The target was an SKP1-like protein from Petrosaviidae.

Target sequence: MSPEASKKLEPPKMVVLRAYGGAEFEVDVVVASQSGTIKNMIDDGWSVESGVPLPNVEGPVLAKMVEYWKRHVEGGGEEELKEWDKGFVEREKQDLLVITMAAHYLDSQPLFELCCQAVADTIKDMAVEDVREYFGIENDFTPEEERKMRVAHSWAFQ

Starting nanobody, numbered sequentially along the chain: EVQLVESGGGLVQPGGSLRLSCAASGRTSSIDHMGWFRQAPGQEREFVALINWDDGRPDYSDSAKGRFTISRDNAKNTVYLQMNSLKPEDTGVYFCAALRRRGPEKWYWGQGTQVTVSS

Backbone model:
Amino acid sequence: MSPEASKKLEPPKMVVLRAYGGAEFEVDVVVASQSGTIKNMIDDGWSVESGVPLPNVEGPVLAKMVEYWKRHVEGGGEEELKEWDKGFVEREKQDLLVITMAAHYLDSQPLFELCCQAVADTIKDMAVEDVREYFGIENDFTPEEERKMRVAHSWAFQ
Amino acid sequence: EVQLVESGGGLVQPGGSLRLSCAASGRTSSIDHMGWFRQAPGQEREFVALINWDDGRPDYSDSAKGRFTISRDNAKNTVYLQMNSLKPEDTGVYFCAALRRRGPEKWYWGQGTQVTVSS
């Protein structure tokens, strides 16, 4: 089997991602590799066929992240992507904190930064008690993660 | 840091049963999930079973469903895998794994225990 041996079989083209609750997403490896964490798991030899478990990412959230990854792998003009990203954040504003946490969790840096900026924009005129309510009940951000989001906000107030 | 120590592996005939144990020590309050993966020579590491440490909800691979049962004893920081109706294709090194509770997804691994199913 010389041609296959010579090429060493192309890397898997698809990976199964197994979300919390058992929802499975079959995704191009290139798309899934937008997550540094998932890419590292694949490179470390996790089985792409039996699935890469992501037990702290709910199915609906993972679906939204996959949509973002697909769009950014597809690419396009810089202005088209910026407009798409703006629309994404507007459509997903109800789940913005959860998507932010998942992006950090999966090391999806461009998505994380997009979401952090959107969160910063959301909270920039809130009183301290409203900010605590926004973060405290709905998410599990560490003090460091909250500080990063506040720092992103604060540079607009020099 | 979490350390994981597996036990219970061995040689068994097809159709037989084994019970694997994995004891966790160290910063065990940082455990979110525990479970089992396996790896046969020349193959990738394959998901077998996972259990949520807080509510005990299990999750199984297709190959494990109906034959394997994962359970936990939080007081002992121990996870178990009851393996029934074992087949030769279940042969491999079984690794205990623990998922940390906070920060980016990170798994801790045990050294593994050998399971061999053969006549």
């Amino acid at each position: 089997m010389s041609p296959e041996a010579s090429k060493k079989l192309e890397p898997p083209k698809m990976v199964v991602l197994r979300a919390y609750g058992g929802a499975e997403f079959e995704v191009d490896v290139v798309v899934a590799s937008q997550s540094g964490t998932i890419k590292n798991m694949i490179d470390d030899g996790w089985s792409v066929e039996s699935g890469v478990p992501l037990p702290n990412v709910e199915g609906p959230v993972l679906a939204k992240m996959v949509e973002y990854w697909k769009r950014h792998v597809e690419g396009g003009g810089e202005e088209e992507l910026k407009e798409w990203d703006k629309g994404f954040v507007e459509r997903e504003k109800q789940d913005l904190l959860v998507i932010t946490m998942a992006a950090h969790y999966l090391d999806s840096q461009p998505l994380f930064e997009l979401c952090c900026q959107a969160v910063a924009d959301t909270i920039k005129d809130m009183a301290v008690e409203d900010v605590r309510e926004y973060f405290g009940i709905e998410n599990d951000f560490t003090p460091e993660e909250e500080r990063k989001m506040r720092v992103a906000h604060s540079w607009a107030f020099q | 840091e979490v350390q994981l120590v597996e036990s219970g592996g061995g040689l068994v005939q097809p159709g037989g049963s084994l019970r694997l144990s994995c004891a966790a020590s160290g910063r065990t309050s940082s455990i979110d999930h525990m479970g089992w993966f396996r790896q046969a020579p020349g193959q990738e590491r394959e998901f077998v079973a996972l259990i949520n440490w807080d509510d005990g909800r299990p999750d199984y691979s297709d190959s494990a469903k109906g034959r394997f049962t994962i359970s936990r004893d939080n007081a002992k920081n121990t996870v178990y895998l009851q393996m029934n109706s074992l087949k030769p294709e279940d042969t491999g090194v079984y690794f205990c794994a623990a998922l940390r509770r906070r920060g980016p997804e990170k798994w801790y691994w045990g050294q593994g225990t050998q399971v061999t199913v053969s006549s």

All structures and outcomes described here were computed, and none was measured in an experiment.

The first design made the substitution D59Y in the binder's CDR2, where Asp59 formed a salt bridge with Arg18 on a strand of the target. Predicted binding was greatly reduced, and the model could no longer place the nanobody reliably. Tyrosine is bulky and neutral, so lost charge pairing or crowding may have been responsible. The starting sequence remained the baseline.

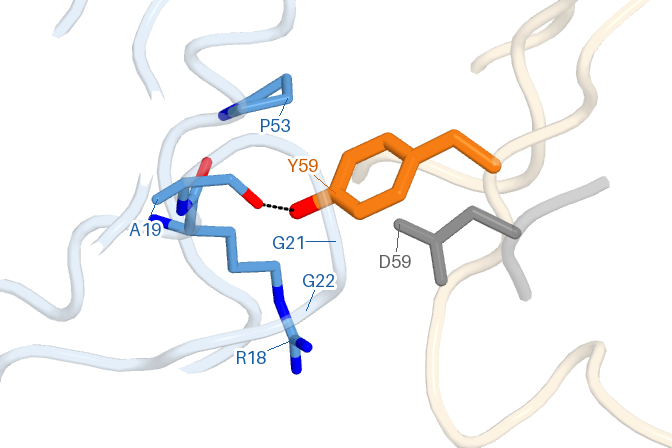
D59Y is shown near target Arg18 and Pro53, with the old side chain in gray, the new one in orange and target residues in blue. Each close-up shows one of several predicted models, with close polar atoms joined by dashes; the discussion ignores those that don't recur across predictions.

The next design combined L99G and E105Y in CDR3. Leu99 rested against target Pro55. The binder's Glu105 lay against Met41 and Tyr105, both in target helices, and hydrogen-bonded to that tyrosine, including backbone to backbone. The pair scored far below the baseline and gave no dependable binding mode. Glycine removed a nonpolar contact while tyrosine added a rigid ring, and either could have done the damage.

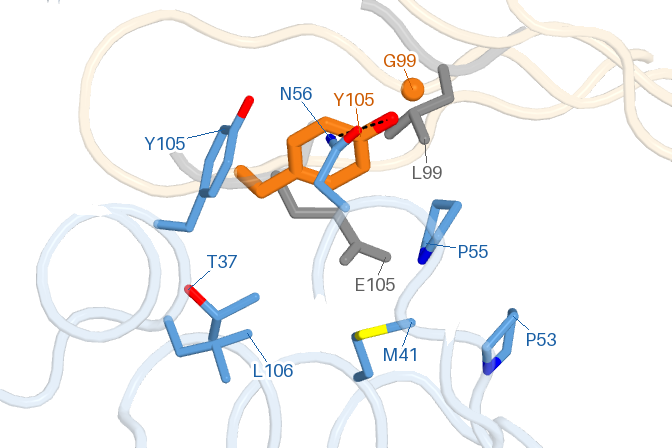
E105Y and L99G are shown with target Met41, Pro55 and Tyr105.

R57L, in CDR2, replaced an arginine that hydrogen-bonded to Tyr20 in a target loop. Predicted binding was essentially unchanged. Leucine made no lasting contact with the target, which suggested that the arginine's hydrogen bond had contributed little. The substitution was not kept.

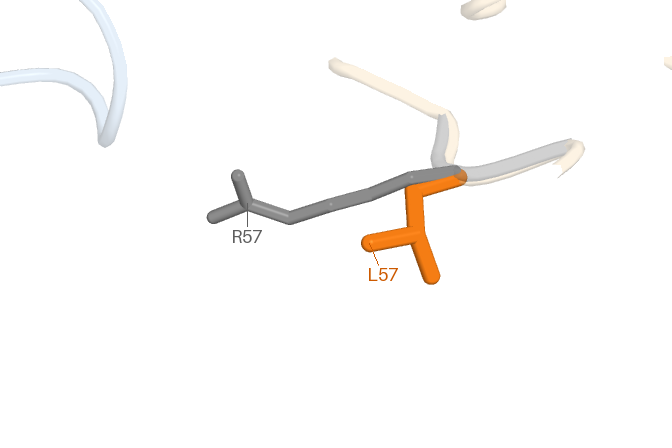
R57L is shown with the old binder laid onto the new pose and no target residue near enough to draw.

E105V put a small nonpolar residue in place of the binder glutamate that touched target Met41 and Tyr105. Computed binding went down, and the position of the nanobody became uncertain. Valine is short and branches next to the backbone, so it may have been unable to reach the surface that glutamate covered.

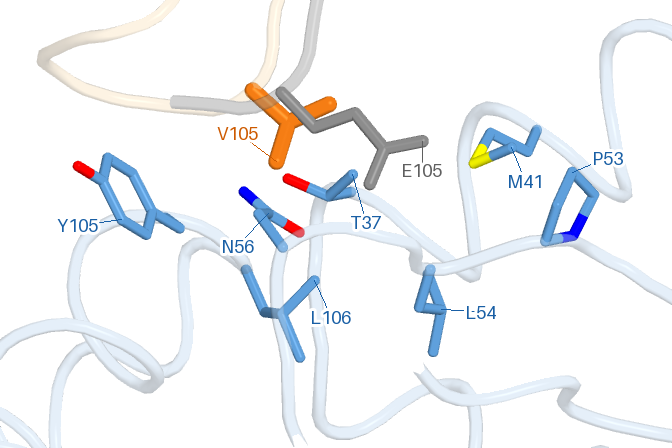
E105V is shown among target Thr37, Met41, Leu54 and Tyr105.

D32Y in CDR1 was then paired with R57E. The binder's Asp32 hydrogen-bonded to Asn56 in a target loop, and Arg57 to target Tyr20. This was a much poorer predicted binder, with no trustworthy complex to inspect. Since leucine had been tolerated at 57, suspicion fell on the tyrosine, although reversing the charge at 57 could also have mattered.

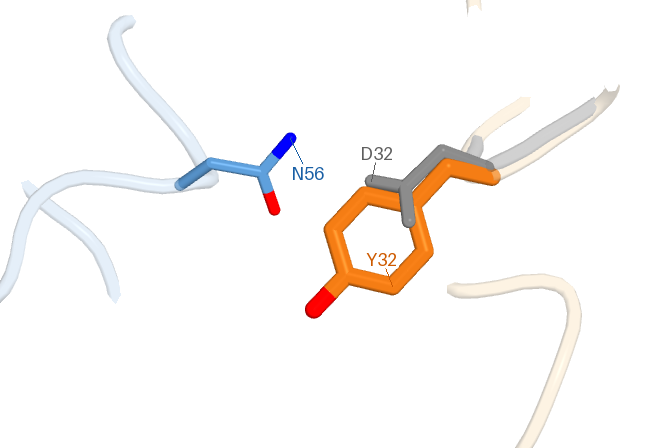
D32Y is shown beside target Asn56, with the variant laid onto the earlier design's pose.

Another design changed two charges in CDR3 through L99R and R102D. Leu99 contacted target Pro55, while Arg102 had no persistent partner on the target. It scored far below the baseline and did not dock convincingly. A long, charged arginine seemed a poor match for the nonpolar proline ring, but its effect could not be separated from that of the aspartate.

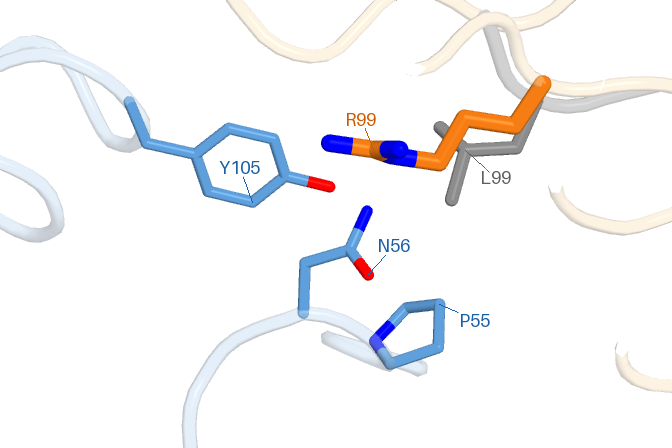
L99R is shown near target Pro55, Asn56 and Tyr105, with the variant laid onto the earlier design's pose.

D32Y was next made alone, replacing the aspartate that bonded to target Asn56. Computed binding fell sharply, again without a well-defined complex. The tyrosine was therefore enough to produce a large drop, probably because its ring could not reproduce the close hydrogen bond of a short polar side chain.

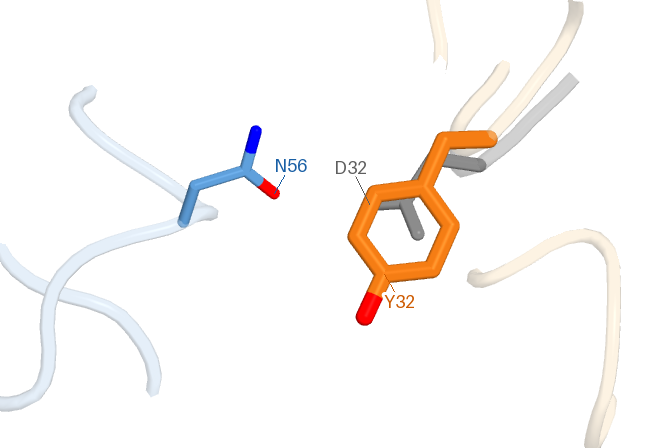
D32Y is shown next to target Asn56.

H33Y and R57M followed together. His33 in CDR1 sat against target Pro55, and Arg57 bonded to target Tyr20. The combination was expected to reduce affinity greatly, and no reliable arrangement emerged. Methionine resembles the leucine already tolerated at 57, so the larger ring at 33 was the likelier cause, though it was never tested alone.

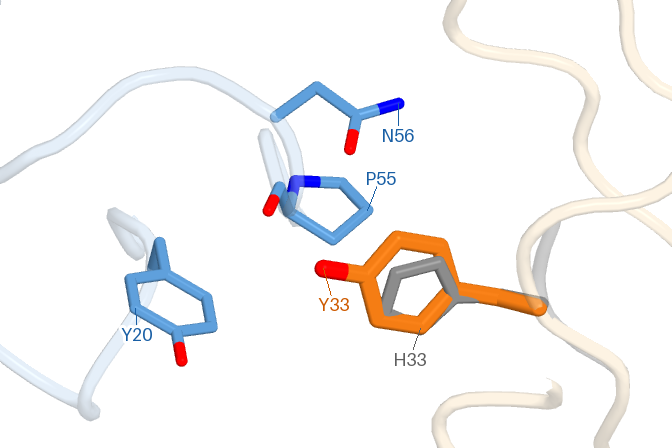
H33Y is shown with target Tyr20, Pro55 and Asn56, the variant being laid onto the earlier design's pose.

With E105M, the binder glutamate beside target Met41 and Tyr105 became methionine. Predicted binding was improved. Met105 gave up the additional hydrogen bond to target Tyr105 but kept the backbone pairing and both packing contacts, and it also reached Thr37 and Leu54. Meanwhile, binder Leu50 shifted from target Pro55 to Pro53. A flexible, unbranched and uncharged side chain apparently suited this largely nonpolar patch, offering reach that valine lacked. This design became the baseline.

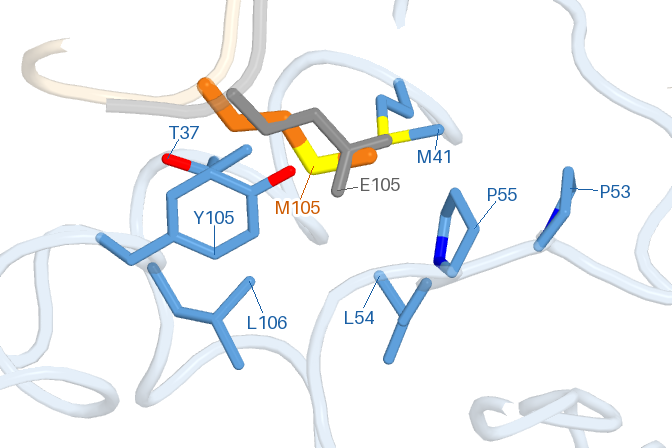
E105M is shown among target Thr37, Met41, Leu54 and Tyr105.

M105R exchanged that methionine, with its contacts to target Thr37, Met41, Leu54 and Tyr105, for arginine. The design scored far below the new baseline, and its placement on the target was unresolved. Flexibility alone was evidently insufficient: arginine is longer still, and its large positive tip was probably hard to accommodate here.

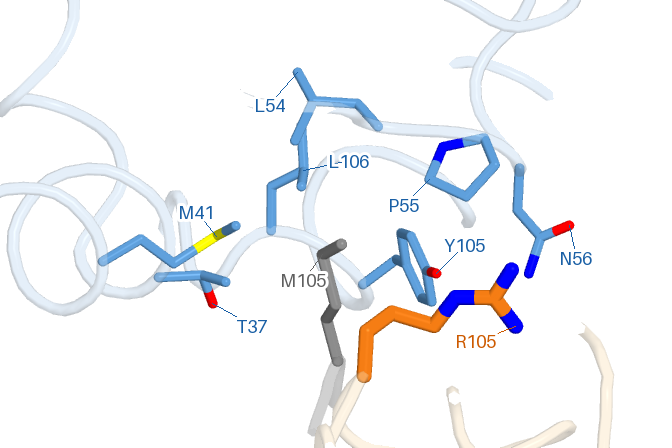
M105R is shown near target Thr37, Met41, Leu54 and Tyr105, with the variant laid onto the earlier design's pose.

Two conservative substitutions, D32N and L99V, came next, at the binder residues touching target Asn56 and Pro55, respectively. Computed binding went up. Asn32 kept the hydrogen bond, and Val99 still lay against the proline. Binder His33 gained contact with target Tyr20 and a hydrogen bond to Asn56, and Leu50 regained Pro55, although Met105 lost touch with Met41. A neutral amide and a smaller nonpolar group may have let the binder settle more closely around this target loop. Neither could be credited alone, and both joined E105M in the baseline.

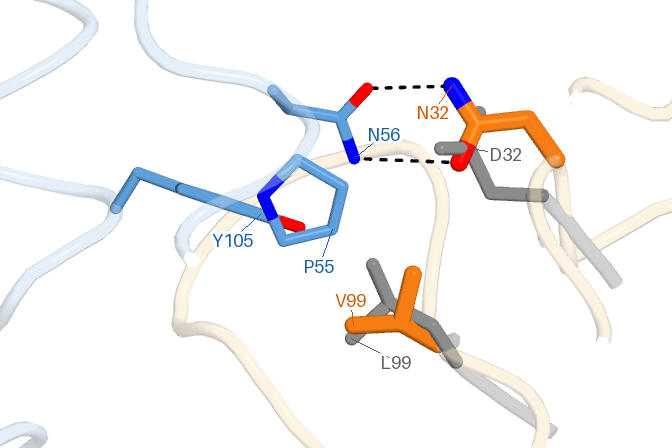
L99V and D32N are shown with target Pro55, Asn56 and Tyr105.

R102L and P104V were then made in CDR3. In the current baseline, Arg102 formed a salt bridge with target Asp140, and Pro104 leaned on target His104. Predicted binding was greatly reduced, and the model found no convincing fit. The design had lost both a charge pair and a proline that may have shaped the loop just before Met105, so the cause remained ambiguous.

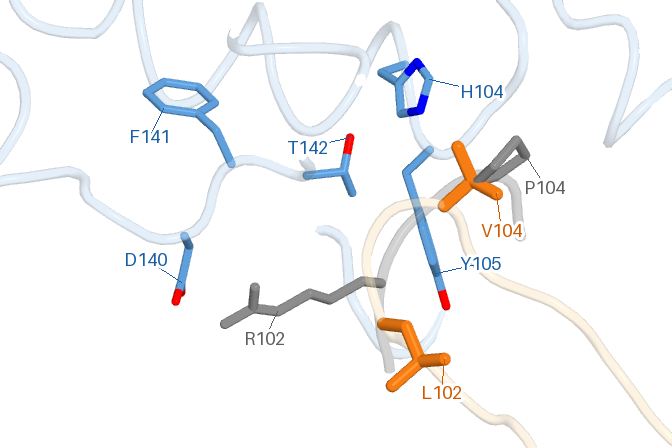
R102L and P104V are shown near target His104, Tyr105 and Asp140, with the variant laid onto the earlier design's pose.

D55V altered a CDR2 aspartate that only grazed target Tyr20. The result was a far poorer predicted binder whose orientation was uncertain. So faint a contact did not explain the drop. Aspartate often stabilizes tight turns that valine fits badly, so the effect may have come through the binder's own loop shape.

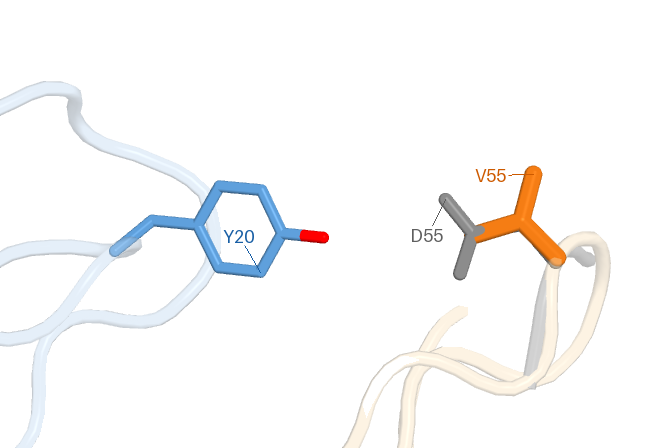
D55V is shown beside target Tyr20, with the variant laid onto the earlier design's pose.

D59W and M105Y introduced aromatic rings at separate sites. Binder Asp59 paired with target Arg18, while Met105 touched target Thr37, Leu54, Pro55 and Tyr105. The design scored far below the baseline. Yet Trp59 spread across target Arg18 to Tyr20 and Pro53 to Pro55, and the new tyrosine added Met41, Leu106 and a hydrogen bond to the backbone of Pro53. The salt bridge was gone, however, and binder Phe47 and Trp107 lost their respective contacts with Arg18 and Pro53. The rings may have made their contacts by displacing neighbors that fitted better.

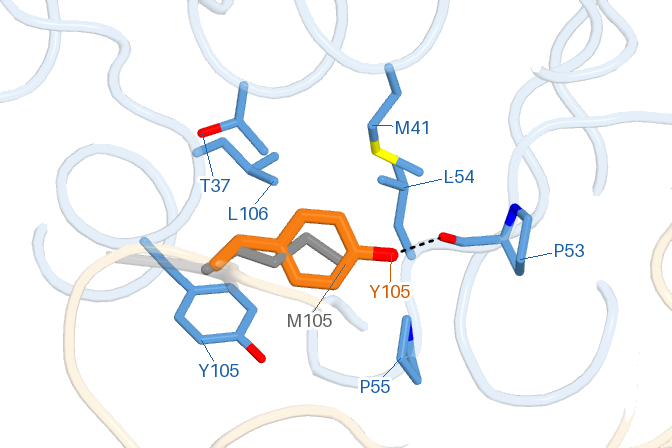
M105Y is shown among target Thr37, Met41, Pro53, Tyr105 and Leu106.

W107V shrank the CDR3 tryptophan that lay against target Trp46, Pro53 and Pro55. This was expected to reduce affinity severely, and no credible complex was obtained. A broad aromatic face suits proline rings and another tryptophan, and valine presumably could not span them.

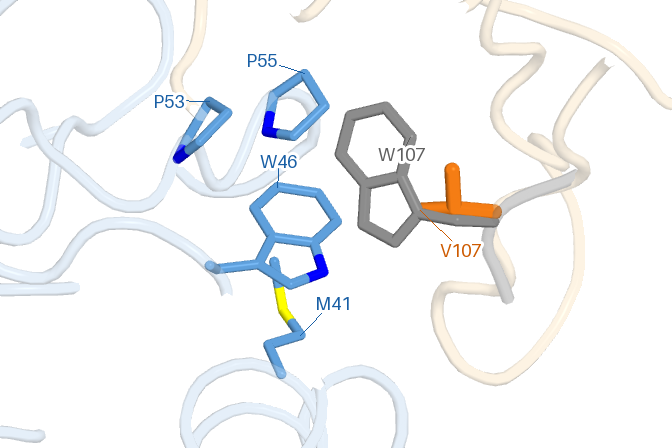
W107V is shown with target Met41, Trp46, Pro53 and Pro55, the variant being laid onto the earlier design's pose.

V99Y and R100P changed adjacent CDR3 residues. Val99 touched target Pro55, and the backbone of Arg100 hydrogen-bonded to target Asn56 and Tyr105. Computed binding went down steeply. Tyr99 kept Pro55 and bonded to target Thr37 and the backbone of Tyr105, but Pro100 merely brushed Tyr105. Binder Met105 also lost Thr37, Leu54 and its backbone pairing. The tyrosine may have intruded on the methionine's site, while proline, which has no backbone NH, may have disrupted the loop's hydrogen bonding.

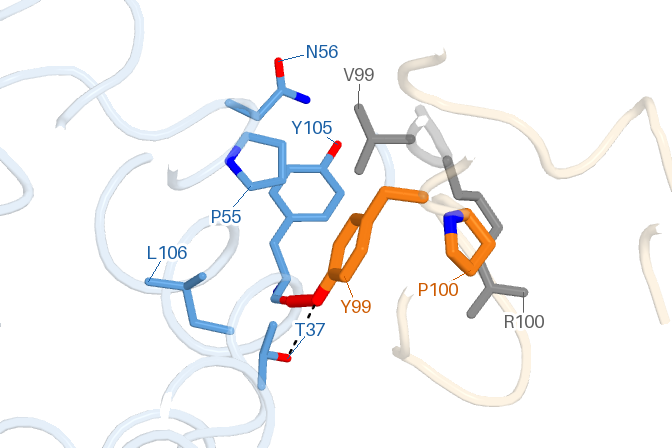
V99Y and R100P are shown with target Thr37, Pro55, Asn56 and Tyr105.

P58G in CDR2 was combined with R102D in CDR3. Pro58 had no regular contact with the target, and Arg102 held the salt bridge to target Asp140. This was a better predicted binder. Gly58 likewise stayed clear of the target, Asp102 only skimmed target Tyr105, and binder Leu50 lost Pro55. These contacts did not account for the gain, though glycine may have allowed CDR2 to relax. Both substitutions entered the baseline. The salt bridge was dispensable in this setting, which cast more suspicion on L99R and P104V in the earlier pairs.

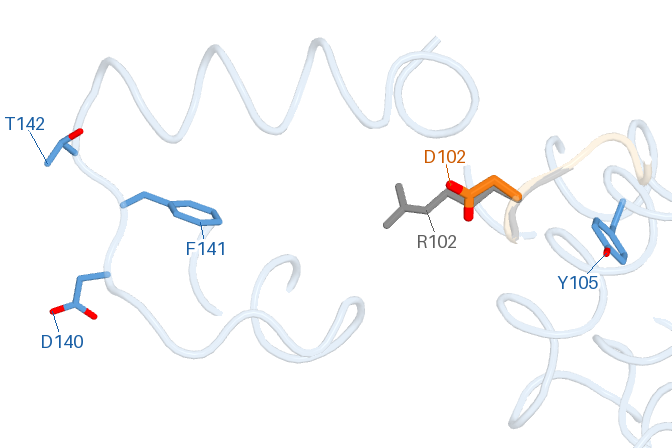
R102D is shown near target Tyr105 and Asp140.

N52H replaced a CDR2 asparagine that hydrogen-bonded to target Tyr20. Predicted binding was strongly reduced. His52 still touched the tyrosine but made no hydrogen bond, suggesting that the size and geometry of the small amide mattered. The baseline was retained.

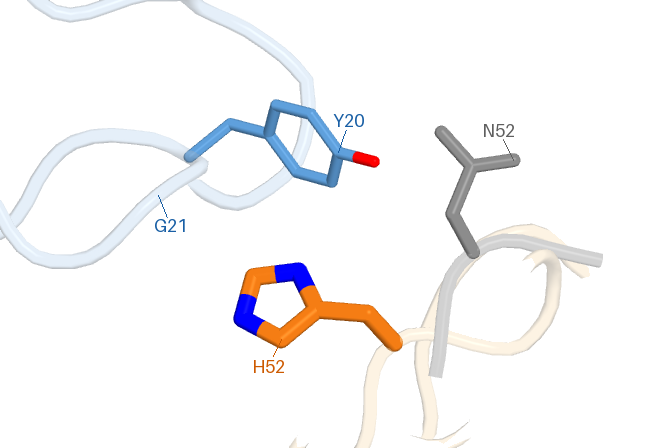
N52H is shown beside target Tyr20 and Gly21.

The best design overall thus carried D32N, P58G, L99V, R102D and E105M. It scored far above the starting nanobody, and its interface was modelled with confidence.

Its sequence was: EVQLVESGGGLVQPGGSLRLSCAASGRTSSINHMGWFRQAPGQEREFVALINWDDGRGDYSDSAKGRFTISRDNAKNTVYLQMNSLKPEDTGVYFCAAVRRDGPMKWYWGQGTQVTVSS

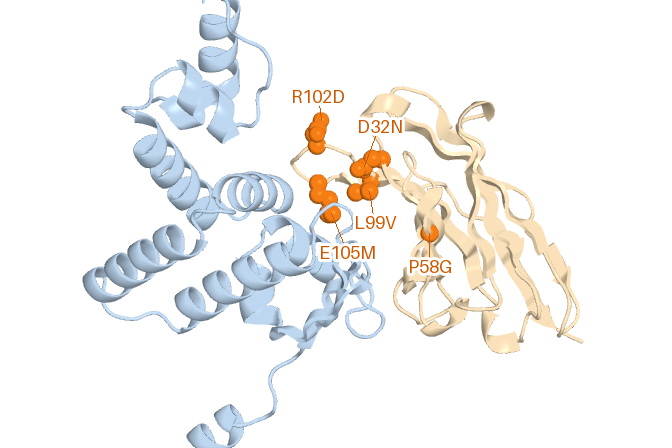
The whole final complex is shown with the target in pale blue, the binder in pale orange and the side chains that differ from the start as orange spheres.

For this target, the predictions favored nonpolar cover over Trp46 and the stretch from Pro53 to Pro55. The binder supplied it with a large aromatic at 107, a compact valine at 99, His33 and Leu50. The framework residues Phe37, Phe47 and Trp109 contributed too, and Arg45 paired with the target backbone, though these were never varied. At binder position 105, methionine was preferred, reaching target Thr37 and Leu54 while keeping the backbone bond to Tyr105. Small polar residues were favored at 32 and 52, facing target Asn56 and Tyr20, along with an undisturbed backbone at 100.

The predictions argued against a short branched or positively charged residue at 105, valine at 55 or 107, and larger rings at 32, 52 or 59. Asp59 appeared worth keeping, although its salt bridge was not among the final contacts. Designs that enlarged 33 or 99, placed tyrosine at 105 or proline at 100, or removed Pro104 also scored poorly, but always with a second substitution present. Positions 57, 58 and 102 had room for change. Overall, computed binding favored modest substitutions that preserved the existing fit over bulky ones that simply touched more of the target.